The target was the transcription antitermination protein NusB from Legionella pneumophila.

Target sequence: MEKQSIRGKRRARKFALQALYQWLMSGTDLHEIEAQFRTINNMDKVDGEYFCRLLYGIPTHVEALEASLLPYLDREINALNPIELTVLRIGSFELFHCPEIPYKVILDESVSLTKEFGSQEGYRYVNGVLNNLAKQVRSVEVSLDNE

Starting antibody Fv, each chain numbered sequentially: VH: EVQLVESGGGLVQPGGSLRLSCAASGFDIDFYEMNWVRQAPGKGLEWVGEIWRYADEYTTHYAESVKGRFTISRDDSKNSLYLQMNSLKTEDTAVYYCARLEDESMYFFGIYVDTAPWGQGTTVTVSS VL: DIVMTQTPLSLSVTPGQPASISCKSSQSLDENDGDFYFNWVLQKPGQSPQRLIYEVSKRASGVPDRFSGSGSGTDFTLKISRVEAEDVGVYYCMQDIGKTTFGQGTKLEIK

All structures and binding effects described here were inferred by computation, and none was measured.

## Trial 1: heavy 55 and 103, light 98

Heavy A55K/D103Q with light G98L was predicted to weaken binding, so the starting design remained the incumbent. Heavy A55, in CDR-H2, had rested against target D108 and E109, whereas lysine lay against target V105. Neutralizing heavy D103 in CDR-H3 removed a salt bridge to target K45. Light position 98, in CDR-L3, kept its backbone hydrogen bond to target K3. The lost charge pair was a plausible cost, but no replacement was tested alone.

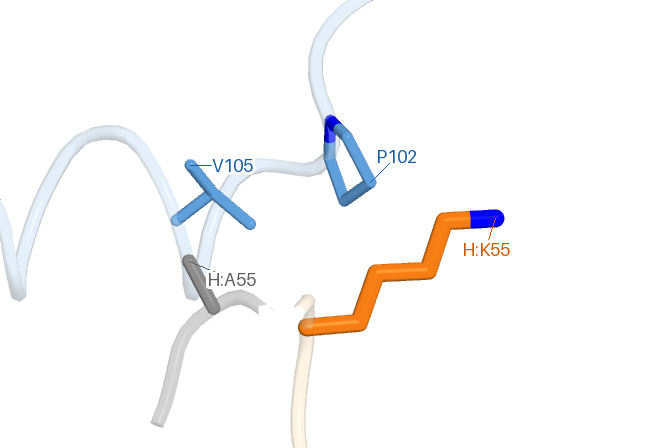
Heavy A55K near target P102 and V105, with the old binder laid onto the new pose (old side chain gray, new orange, target residues blue). The close-ups each come from a single predicted structure, whose polar contacts are dashed; a bond that most other predictions lack is treated as absent in the text.

## Trial 2: heavy 31

Heavy F31L outperformed the incumbent in silico and took its place. The CDR-H1 phenylalanine had touched target K115 and E116; the smaller leucine kept E116 and exchanged K115 for S112. Heavy E33 lost a salt bridge to target R10, and heavy E104 approached the like-charged target E116, so the contacts did not readily explain the gain.

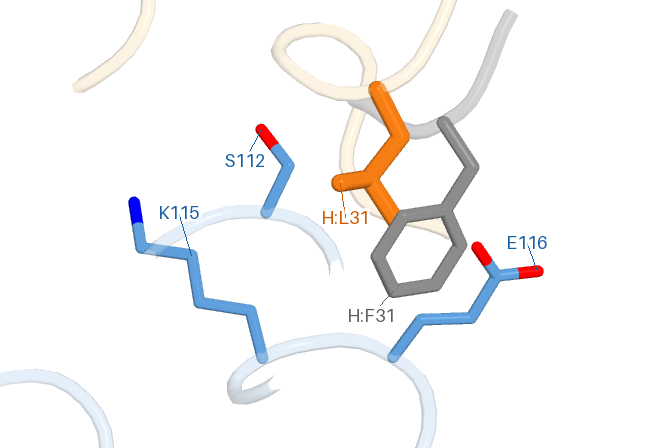
Heavy F31L beside target S112, K115 and E116.

## Trial 3: heavy 108

Heavy F108L was predicted to be tolerated, ranking about level, and was not kept. Leucine preserved this CDR-H3 residue's packing against target K14, F15 and F117 and added Q18. The patch apparently needed a hydrophobic partner more than an aromatic ring.

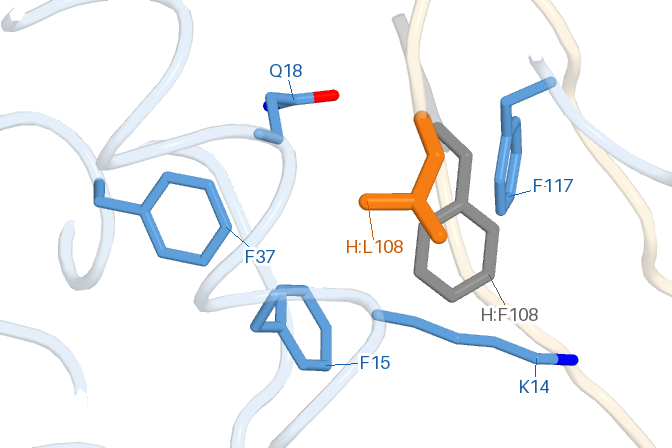
Heavy F108L among target K14, F15, Q18, F37 and F117.

## Trial 4: heavy 53

The predicted effect of heavy R53D was strongly negative. In CDR-H2, arginine had formed a salt bridge with target E109 and a hydrogen bond with S112, despite lying against the positive target R10. Aspartate paired with R10 but gave up both links, while heavy D56 lost its own bridge to R10. Relieving the repulsion seemingly could not repay these losses.

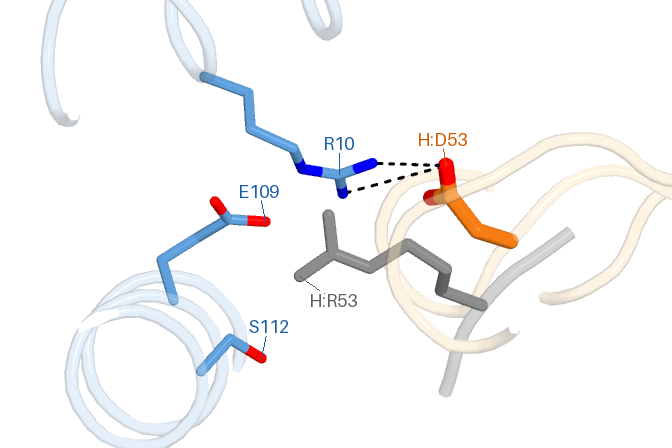
Heavy R53D with target R10, E109 and S112.

## Trial 5: heavy 30 and 53, light 36

Heavy D30T/R53G with light F36R was predicted to be very damaging. Threonine in CDR-H1 forfeited a salt bridge to target K115, and glycine retained none of heavy R53's contacts. The new CDR-L1 arginine paired with target D44, but light E55 lost its bridge to target K45. Removing heavy R53 probably contributed, given the previous trial, although its share was not isolated.

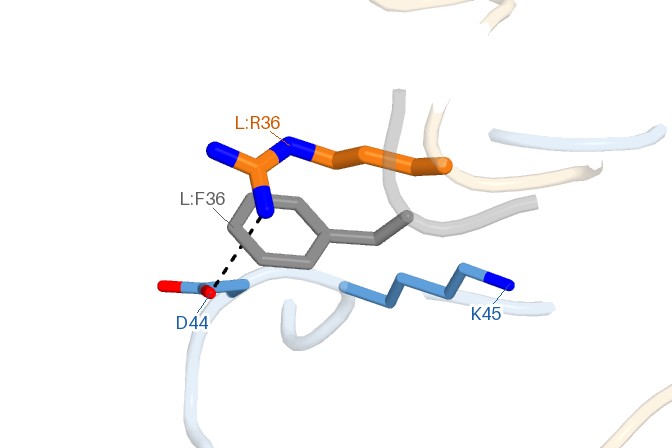
Light F36R beside target D44 and K45.

## Trial 6: light 36

Light F36K performed about as well as the incumbent in silico and was not adopted. Like phenylalanine, lysine lay against target D44 and made a backbone hydrogen bond to K45. An added hydrogen bond to the D44 backbone may have offset two lost links, from light Y37 to target Q4 and from light E55 to target K45.

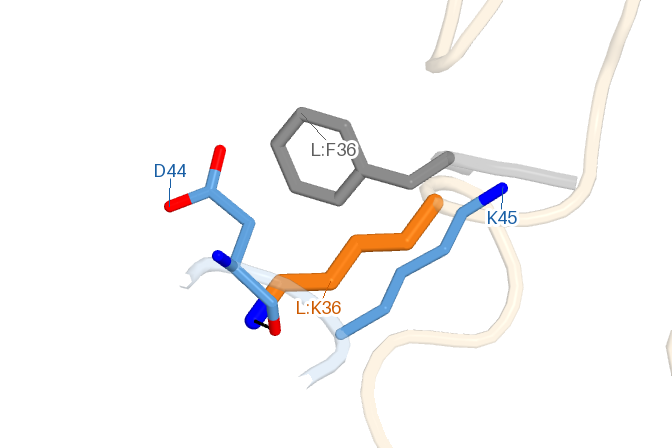
Light F36K beside target D44 and K45.

## Trial 7: heavy 52

Heavy W52L was expected to hurt binding. The broad CDR-H2 tryptophan had covered target K3 and I6, whereas leucine only grazed K3. Although heavy E33 regained its bridge to target R10, a smaller hydrophobic side chain appeared insufficient for this surface.

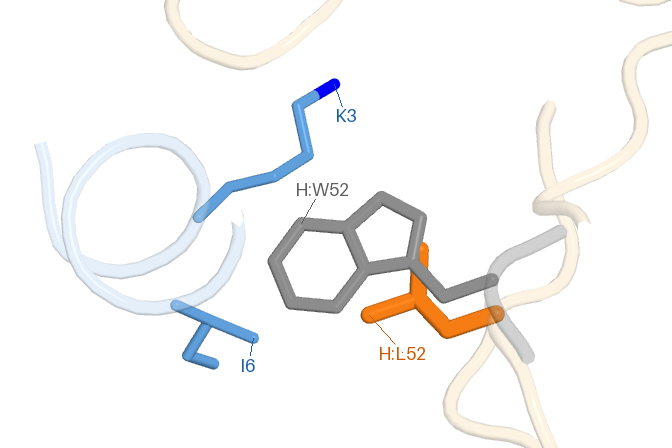
Heavy W52L against target K3 and I6.

## Trial 8: heavy 33, 56 and 109

Heavy E33Y/D56R/F109S underperformed by a wide margin in silico. The first two replacements removed salt bridges to target R7 and R10, respectively. Heavy F109, in CDR-H3, had nestled among target L17, Q18, Y21, I83 and F117, while serine merely brushed target Q18 and N41. Vacating that largely hydrophobic patch was probably costly, but its effect could not be separated from the charge changes.

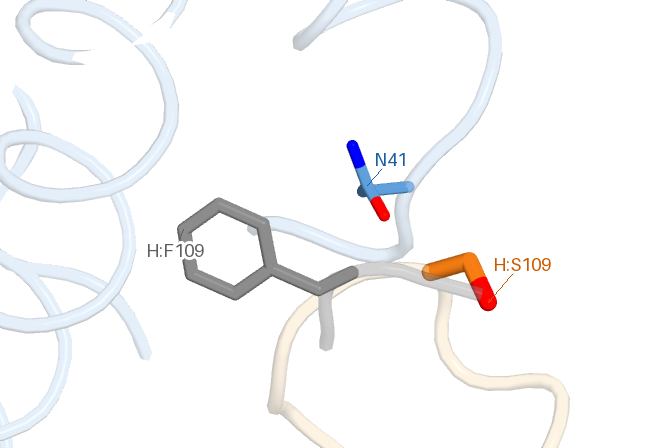
Heavy F109S near target N41, with the old binder laid onto the new pose.

## Trial 9: light 55, 96 and 97

Light E55L/D96I/I97N was predicted to weaken binding greatly. In the incumbent, light E55 in CDR-L2 paired with target K45, light D96 in CDR-L3 paired with target K3 and R7, and light I97 made a backbone hydrogen bond to target Q4. The variant could not be placed reliably on NusB, so its contacts were unknown. Losing two acids opposite basic residues was one possible cause.

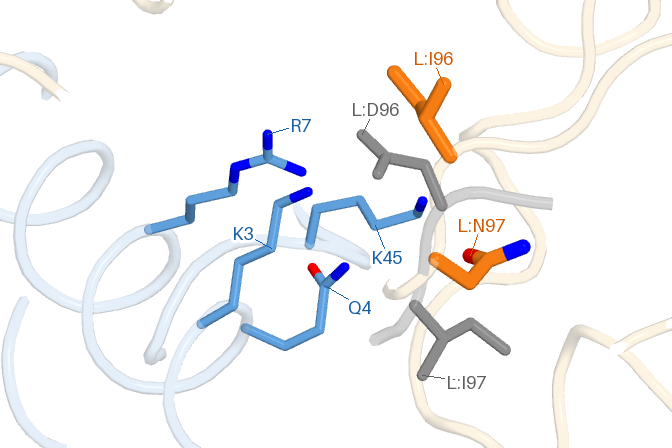
Light D96I/I97N with target K3, Q4, R7 and K45.

## Trial 10: light 55

Light E55H had a negative predicted effect. Histidine still leaned on target K45, but lacked glutamate's salt bridge and hydrogen-bonded to target D44 instead of N42. That bridge had also vanished without net penalty in trial 6, so glutamate's value may have lain in making both polar links together.

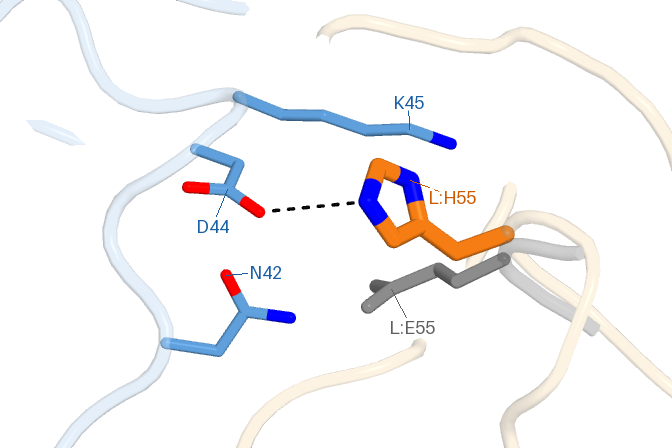
Light E55H near target N42, D44 and K45.

## Trial 11: light 96

Light D96N was predicted to be damaging. Asparagine, similar to aspartate in size but uncharged, made a backbone hydrogen bond to target R7 and lost the salt bridges to K3 and R7. Hydrogen bonds from the light chain to target Q4 also disappeared. Negative charge therefore seemed to matter here.

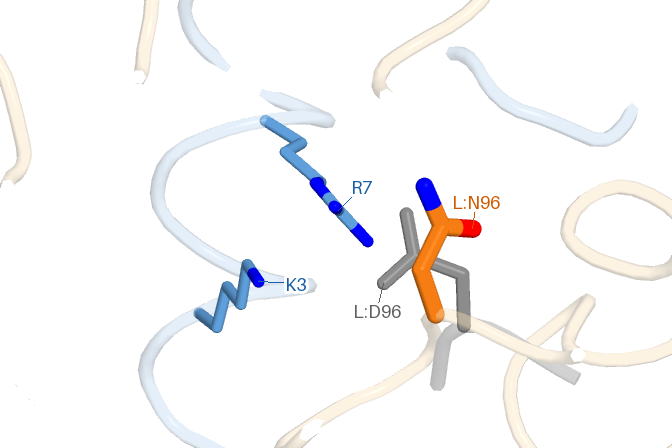
Light D96N facing target K3 and R7.

## Trial 12: heavy 53

Heavy R53N underperformed the incumbent in silico. Asparagine scarcely reached target R10 and made neither of arginine's links to target E109 and S112. The penalty was milder than with aspartate, suggesting that losing the long cation hurt and that an acid near target E109 hurt further.

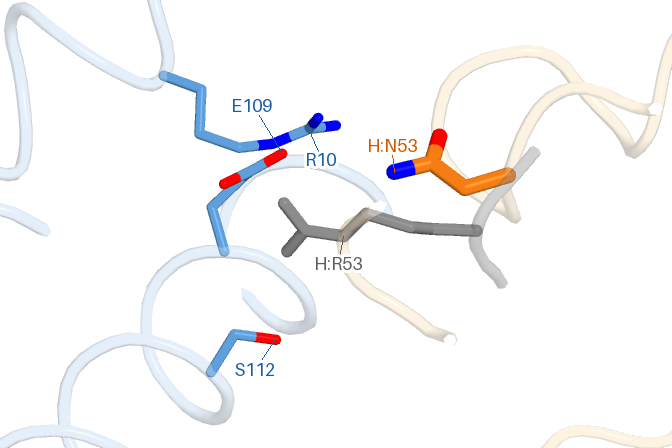
Heavy R53N with target R10, E109 and S112.

## Trial 13: heavy 31 and 54, light 36

Heavy L31F/Y54F with light F36S was predicted to be advantageous and became the incumbent. The restored heavy F31 again met target K115 and E116. Without its hydroxyl, the CDR-H2 ring at heavy 54 reached the hydrophobic target V111 as well as D108. Light S36 kept contact with target K45 but left D44. Elsewhere, heavy E33 gained bridges to target K3 and R10, and heavy E102 paired with R10 as heavy D56 released it. No single replacement could be credited, least of all the reversal of trial 2.

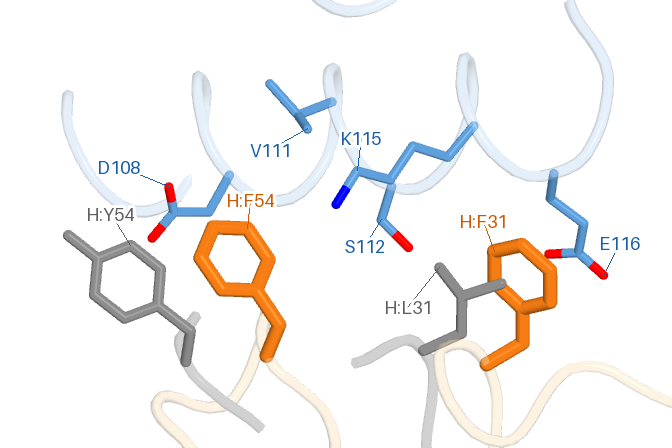
Heavy L31F/Y54F with target D108, V111, S112, K115 and E116.

## Trial 14: heavy 102, light 33 and 36

Heavy E102I with light D33L/S36G was expected to hurt severely. Isoleucine in CDR-H3 still lay against target R7 but could not reproduce glutamate's salt bridges to R7, R10 and R11. In CDR-L1, leucine touched target K45 instead of D44, and glycine made a backbone hydrogen bond to K45. Withdrawing an acid from the arginine cluster was the likeliest cause, though it was not tested separately.

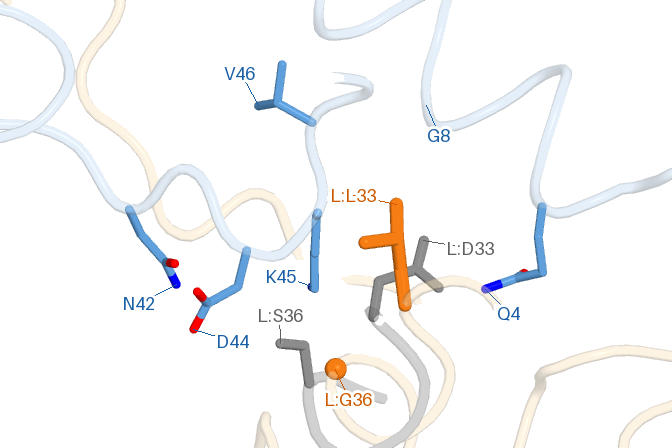
Light D33L/S36G with target Q4, G8, N42, D44, K45 and V46.

## Trial 15: light 33

Light D33G was predicted to strengthen binding and was kept. The aspartate had pressed against another acid, target D44, which glycine hardly touched. Light Y37 gained packing and a hydrogen bond with target Q4, heavy E104 switched its bridge from target K14 to R11, and heavy R53 lost its hydrogen bond to target S112. Reduced repulsion or a more flexible loop may have accounted for the gain.

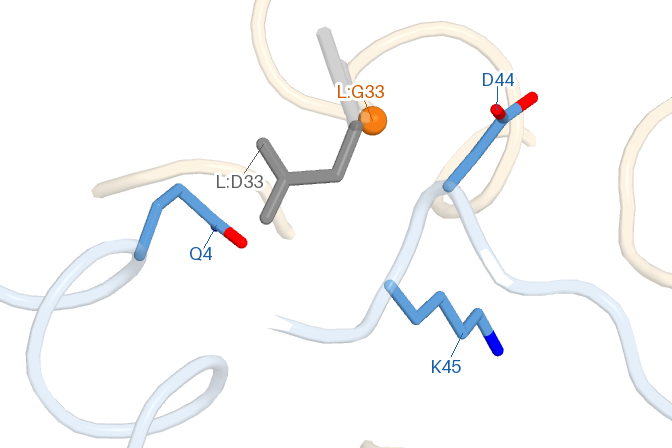
Light D33G near target Q4, D44 and K45.

## The resulting design

The last incumbent was the best overall and far outperformed the start in silico, differing from it by heavy Y54F and light D33G/F36S.

Final sequence: VH: EVQLVESGGGLVQPGGSLRLSCAASGFDIDFYEMNWVRQAPGKGLEWVGEIWRFADEYTTHYAESVKGRFTISRDDSKNSLYLQMNSLKTEDTAVYYCARLEDESMYFFGIYVDTAPWGQGTTVTVSS VL: DIVMTQTPLSLSVTPGQPASISCKSSQSLDENGGDSYFNWVLQKPGQSPQRLIYEVSKRASGVPDRFSGSGSGTDFTLKISRVEAEDVGVYYCMQDIGKTTFGQGTKLEIK

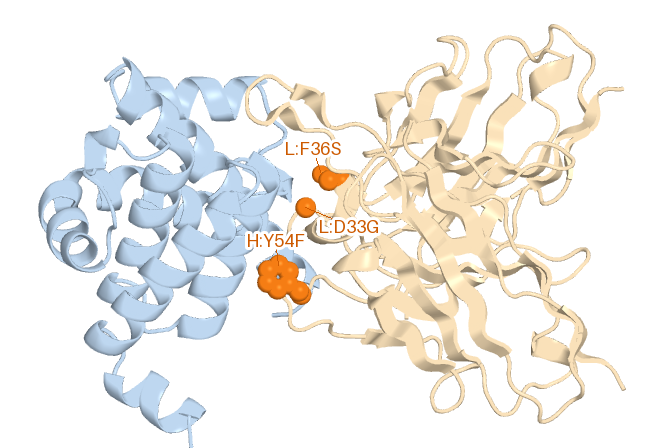
The whole final complex, with NusB pale blue, the binder pale orange and side chains that differ from the start as orange spheres.

The predictions favored acids facing NusB's basic residues: heavy E33, heavy E102 and light D96 around target K3, R7, R10 and R11, and light E55 at target K45. Only the light-chain acids in this set were tested singly. At heavy 53 they favored arginine, which reached target E109.

For packing, they favored tryptophan at heavy 52 over target K3 and I6 and, on evidence from combined replacements, phenylalanines at heavy 109 by target L17, Y21, I83 and F117 and at heavy 54 by target V111. Heavy 108 accepted leucine as well as phenylalanine, both of those served at heavy 31, and light 36 needed no ring.

The predictions argued against neutralizing the paired acids, shortening heavy R53, shrinking heavy W52 or probably heavy F109, and keeping an acid at light 33 beside target D44.